A binder for this site had to reach nonpolar side chains on a helical surface crowded with glutamates and lysines, covering the greasy parts while leaving the charges with partners or water. The target was a tetratricopeptide repeat protein from a candidate division WOR-3 bacterium.

Target sequence: MCPKKSSKEQISGYSNEELFEYFKEALFESNFDFAEKCINELLRRVETNQVKSEEEKLMYYKGMGVFQEMINNEELAREYFLKALEIKPDDEEVLNHLRKLSGLETQGE

Starting minibinder, 71 residues: NETKEERKERWKKRSDKAKKILKRLLKAVEKEEKKAGKSTKLSRRIKRILRKAISLLESLIVFLLQNYPSQ

A model of the two together, with the target as the first chain:
Amino acid sequence: MCPKKSSKEQISGYSNEELFEYFKEALFESNFDFAEKCINELLRRVETNQVKSEEEKLMYYKGMGVFQEMINNEELAREYFLKALEIKPDDEEVLNHLRKLSGLETQGE
Amino acid sequence: NETKEERKERWKKRSDKAKKILKRLLKAVEKEEKKAGKSTKLSRRIKRILRKAISLLESLIVFLLQNYPSQ
């Protein structure tokens, strides 16, 4: 269950794993306000060296890309997918997102 | 408390259900268009929205199922 109540202090008190699970739940439920708070805090932790593994950084950059894509911010989505590729250049999930955002995936017409 | 595998299974079940519902709605619109012998501006808009929602859901499903720490 995704917590509906959120404040800056409550968000900052959750672990990285908790925030990421809450973020995924929020995205699925289309609770974009809470999803944004979760992923913004995770990325703040990336930027302040509070995320230990490159694998987790990759997941959070992909997460921000997906979030921005779902709220129709294609330019920001591309920016974060490109950050993910800096970590793992052959990530097929990210490459597919970038192809779709560029109109290269399938024009079929 | 959930293992990685249990979490993946839960997300898969929820996602499959959501995708099935959206595809059923799209088919229902298509069936009504076939019955009427034409499409309308409204029915074309609804189909476009549903197709976009399905595409976004499919991308979200990939994200939900693939992004777990190795250790």

All structures here were predictions, and every judgment of binding was computed from them, not measured. Mutations were made in the binder, and each variant was compared with the reference, the best design up to that point.

At the start, the binder's first helix laid R7, W11 and R14 along the target's E21, K24, E25 and F28. Its second helix supplied the hydrophobic L60, F63 and L64, and the following loop reached toward the target's E55 and M59.

The first variant changed S to Q at position 59, L to S at 60 and F to Y at 63, and predicted affinity decreased sharply. No reliable binding arrangement emerged. Binder L60 had covered the target's L27, F28 and M70, while binder F63 had nestled among the target's F20, F23, K24, K62, G63 and V66. Serine would leave the first patch uncovered and tyrosine could bury a hydroxyl in the second, though neither was tested alone.

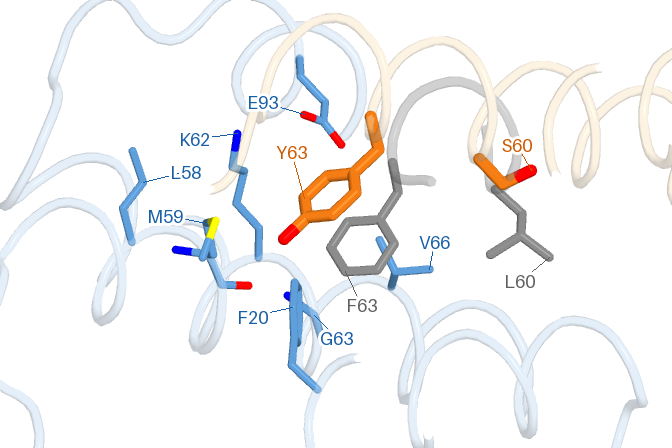
F to Y at 63 and L to S at 60, overlaid on the earlier pose near target F20, K62 and V66, with old side chains gray, new ones orange and target residues blue. These views use one predicted model apiece and draw its polar contacts as dashes; the discussion ignores those that don't recur across predictions.

L to M at position 57, N to L at 67 and Y to Q at 68 were together expected to hurt badly. The complex could not be modelled with confidence. Binder L57 and Y68 had only grazed the target, but N67 had rested against target F20 and M59 while hydrogen bonding to target K62 and E93. A leucine side chain cannot make those bonds, a plausible cause of the loss.

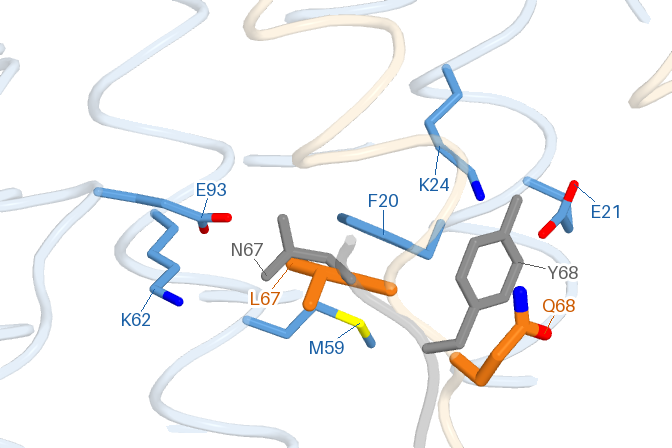
N to L at 67 and Y to Q at 68, with target F20, K24, K62 and E93.

With R to Y at position 14, K to S at 52 and Y to K at 68, predicted affinity fell steeply. Binder R14 had formed a salt bridge with target E25 and leaned on target F28, whereas the other two residues were peripheral. Tyrosine gave up that charge pairing, but with the variant's placement uncertain, the cause stayed open.

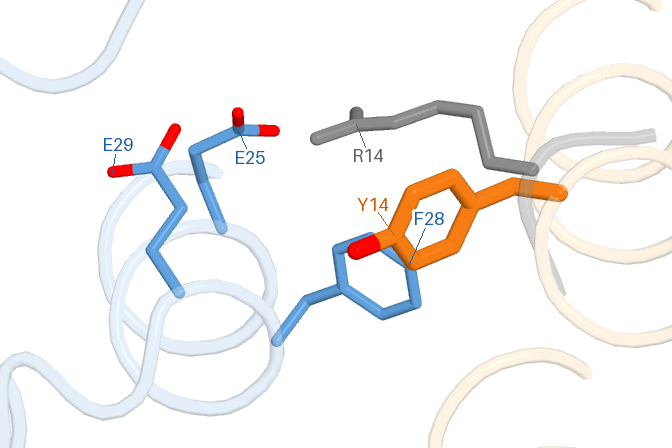
R to Y at 14, overlaid on the earlier pose beside target E25, F28 and E29.

Changing S to M at position 15, F to W at 63 and P to L at 69 was expected to reduce affinity greatly. No dependable pose was found. Tryptophan may have been too bulky for the pocket around binder F63, and replacing binder P69, which lay against target M59, may have loosened the loop. Binder S15 had only brushed target F28.

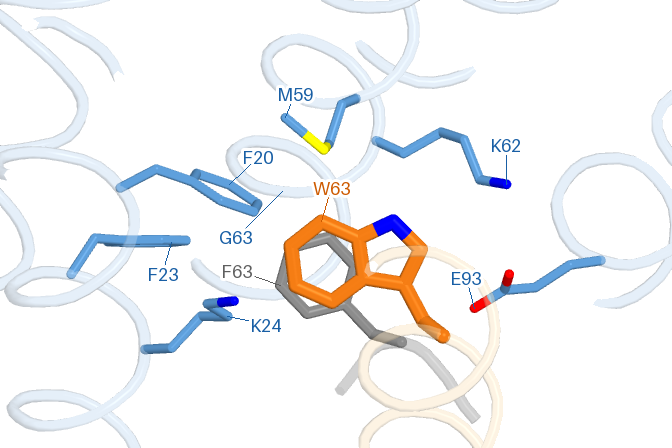
F to W at 63, among target F20, F23, K24 and G63.

Next came L to S at position 57 and L to Y at 60, with a large decrease in predicted affinity. The docking again became uncertain. Tyrosine is longer and more polar than leucine and may have fitted poorly against target L27 and M70. Binder L57 had hardly met the target, but serine there could have destabilized the binder's own helix.

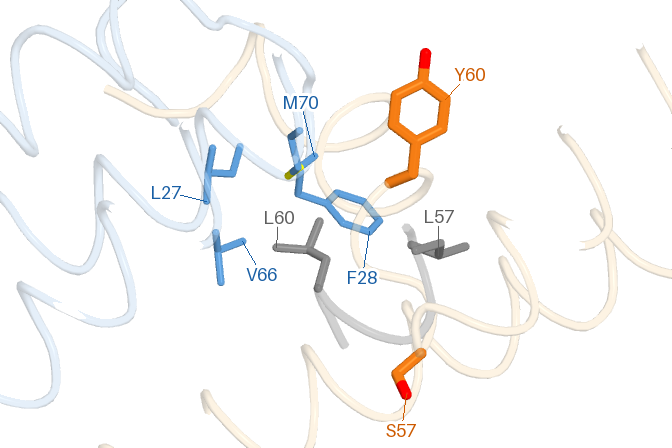
L to Y at 60 and L to S at 57, overlaid on the earlier pose near target L27, F28 and M70.

R to N at position 14, F to Y at 63 and N to F at 67 were expected to hurt severely. The prediction settled on no trustworthy complex. This set removed the charge facing target E25, added a hydroxyl to the ring in the pocket, and took away the amide serving target K62 and E93. Any of these could have been responsible.

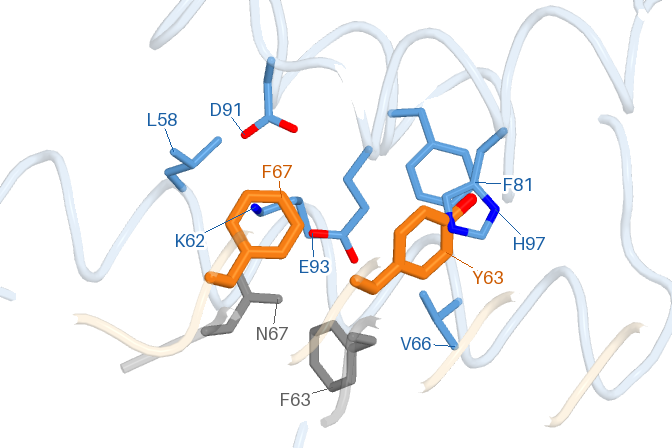
F to Y at 63 and N to F at 67, overlaid on the earlier pose with target K62, V66 and E93.

Predicted affinity dropped heavily for L to M at position 56 with L to P at 57. The old leucines had made only glancing contact, with target E69 and F28 respectively, so lost contacts hardly explained why the pose became unreliable. Proline lacks a backbone amide hydrogen and probably disrupted the helix carrying binder L60 and F63.

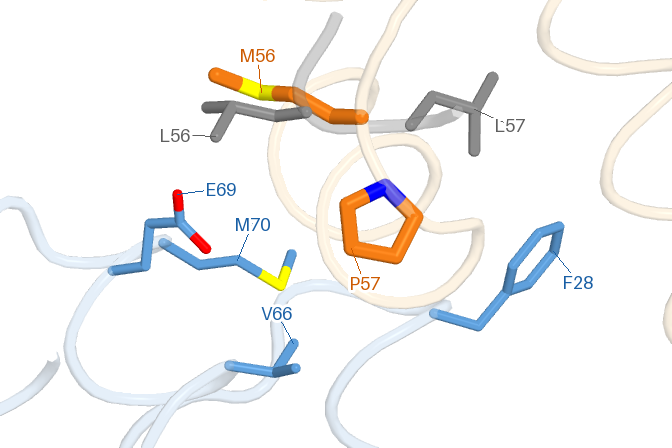
L to M at 56 and L to P at 57, overlaid on the earlier pose near target F28, E69 and M70.

The pairing of L to E at position 57 and L to R at 64 was expected to reduce affinity by a wide margin. Its binding mode was unresolved. Binder L64 had lain against target K24, whose hydrocarbon stem suits a leucine. Arginine would bring like charges together there, while glutamate at 57 would put a charge near the ring of target F28.

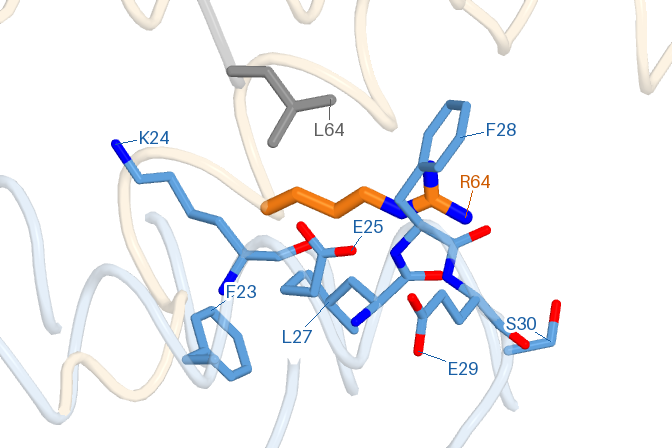
L to R at 64, overlaid on the earlier pose with target K24, E25 and F28.

For R to K at position 10 and F to Q at 63, predicted affinity was much lower. No convincing arrangement appeared. The first mutation kept the charge of a residue that only skimmed target E25. The second replaced the ring filling the pocket with a flexible polar chain, making it the likelier cause.

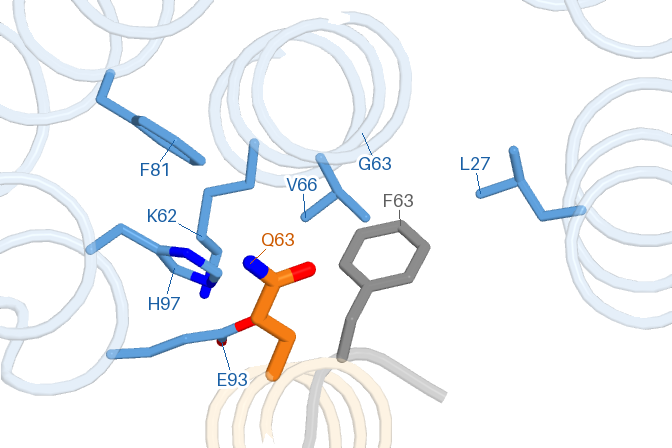
F to Q at 63, overlaid on the earlier pose near target L27, K62, G63 and V66.

W to Y at position 11 and K to A at 27 were expected to enhance affinity. Binder W11 had spread across target K24, E25 and F28. Tyrosine kept the contact with F28 and added a hydrogen bond to E25, which lost its salt bridge to binder R14. Binder F63 also gained contact with target L27, and binder L64 with target F28.

A smaller ring with a hydroxyl seemed to suit this border between acidic and aromatic surface. Position 27 had no steady target contact either way, although alanine could have helped by stabilizing the helix. Both mutations were carried forward in the new reference.

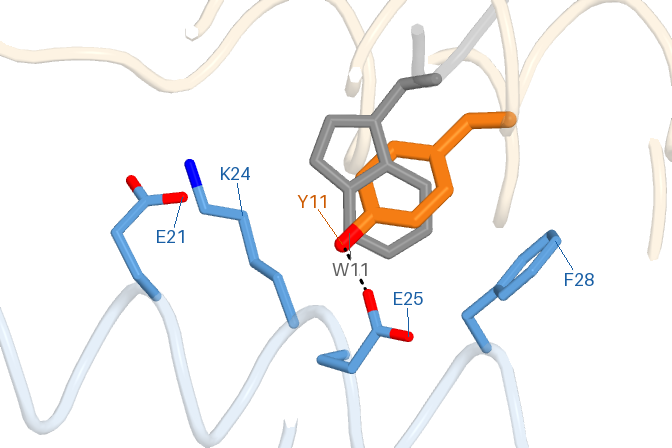
W to Y at 11, beside target K24, E25 and F28.

Changing Y back to W at position 11, with L to Y at 56 and L to M at 64, decreased predicted affinity substantially. Tryptophan regained its former contacts but lost the hydrogen bond to target E25, which paired with binder R14 again. Binder M64 touched target K24 but missed F28, while binder Y56 met target E69 as leucine had.

Binder L60 picked up target F28, but binder F63 lost target L27, and the salt bridge from binder K52 to target E74 disappeared. The result was consistent with a preference for tyrosine at 11, without isolating it.

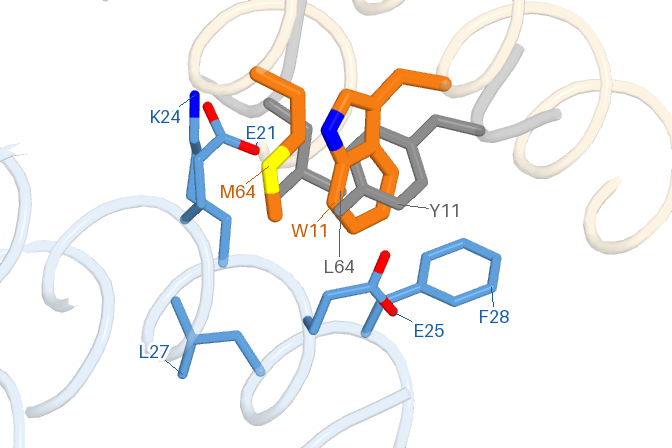
Y to W at 11 and L to M at 64, with target K24, E25 and F28.

R to N at position 7 and R to L at 14 were expected to hurt considerably. In the reference, these arginines formed salt bridges with target E21 and E29 respectively. Binder N7 found no steady partner, and L14 kept only the contact with target F28, which binder R10 now also touched. Removing two positive charges from opposite an acidic surface probably accounted for the decrease.

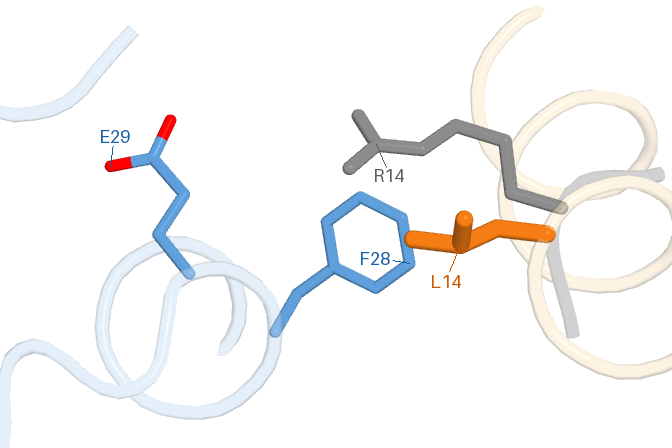
R to L at 14, next to target F28 and E29.

R to I at position 14 with S to A at 59 left predicted affinity essentially unchanged, and the reference was kept. Isoleucine still covered target F28 but gave up the salt bridge to E29. Alanine lost the hydrogen bond to target K100 and only brushed E93 and H97. Neither polar contact appeared essential, which suggested that losing binder R7, alone or with R14, had mattered in the preceding variant.

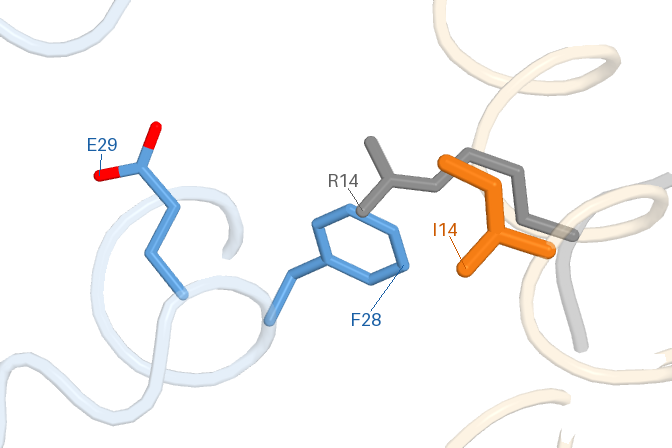
R to I at 14, next to target F28 and E29.

Predicted affinity increased with L to I at position 56, V to T at 62 and Q to N at 66. At position 56, contact moved from target E69 to M70, a more natural partner for a hydrocarbon side chain. Binder T62 lay against target E93 as valine had, but offered a more polar surface, and binder N66 remained marginal.

Elsewhere, binder S59 gained a hydrogen bond to target E69, and binder P69 reached target E56. The gain could not be assigned to one mutation, and all three were carried into the new reference.

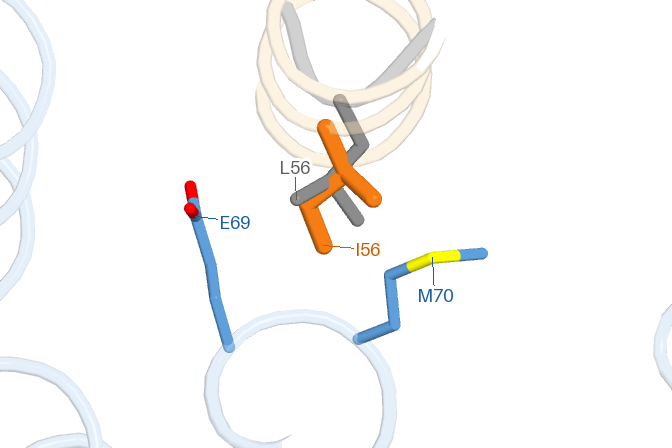
L to I at 56, with target E69 and M70.

E to K at position 30 and S to G at 59 were expected to reduce affinity markedly. The model no longer placed the binder reliably. Binder E30 had no steady target contact, although reversing its charge could have affected the fold. Glycine removed the hydrogen bond to target E69, but since alanine had been tolerated earlier, a destabilized helix was also a plausible explanation.

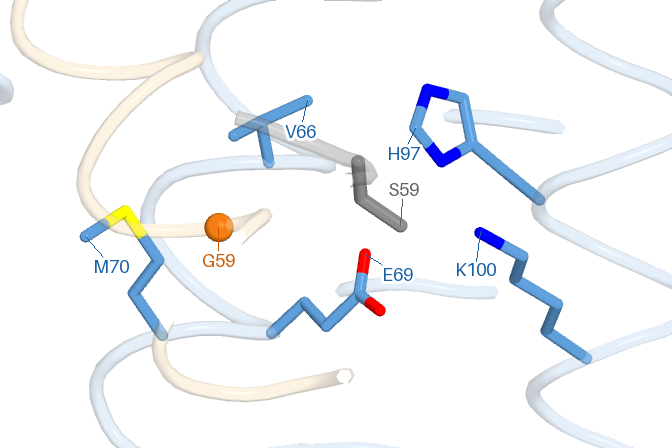
S to G at 59, overlaid on the earlier pose near target E69, H97 and K100.

Combining R to M at position 14, S to Y at 59 and P to A at 69 brought a steep decline in predicted affinity. The pose was again uncertain. Tyrosine may have crowded the space that serine occupied beside target E69, and alanine removed the rigid ring lying against target E56 and M59. Methionine could not pair with target E29, but the tolerated isoleucine had not done so either.

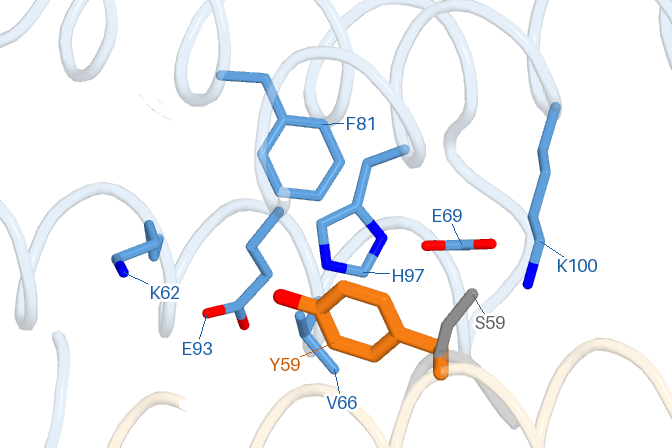
S to Y at 59, overlaid on the earlier pose among target E69, E93, H97 and K100.

The best design overall therefore carried W to Y at position 11, K to A at 27, L to I at 56, V to T at 62 and Q to N at 66. Its interface was modelled confidently, and its predicted affinity was far above that of the start.

Final sequence: NETKEERKERYKKRSDKAKKILKRLLAAVEKEEKKAGKSTKLSRRIKRILRKAISILESLITFLLNNYPSQ

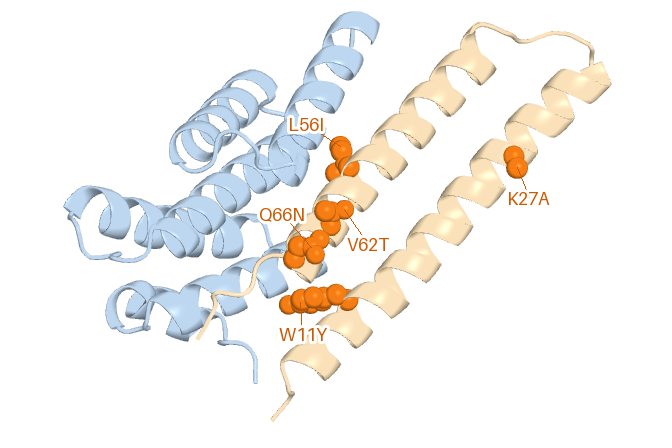
The final complex, with the target pale blue, the binder pale orange and side chains that differ from the start shown as orange spheres.

The predictions favored a closely fitted hydrophobic center: binder F63 in the pocket around target F20, F23 and V66, L60 and I56 against target M70, and L64 over target K24 and F28. Around it they favored polar partners, with binder Y11 bonding to target E25, N67 to target K62 and E93, and S70 to target E55. At the rim, binder R7, R10, R14 and K52 paired with target E21, E25, E29 and E74, and binder E58 with target K100. Position 14 also accepted isoleucine, while position 59 appeared to need a small side chain, serine or alanine.

Because mutations came in groups, the cautions remained inferences. The predictions argued against enlarging the side chains at binder positions 60 and 63 or making them polar, putting a positive charge at 64, or replacing N67 with a hydrophobic residue. They also disfavored proline or glycine in the second helix, and removing the arginines at 7 and 14 together.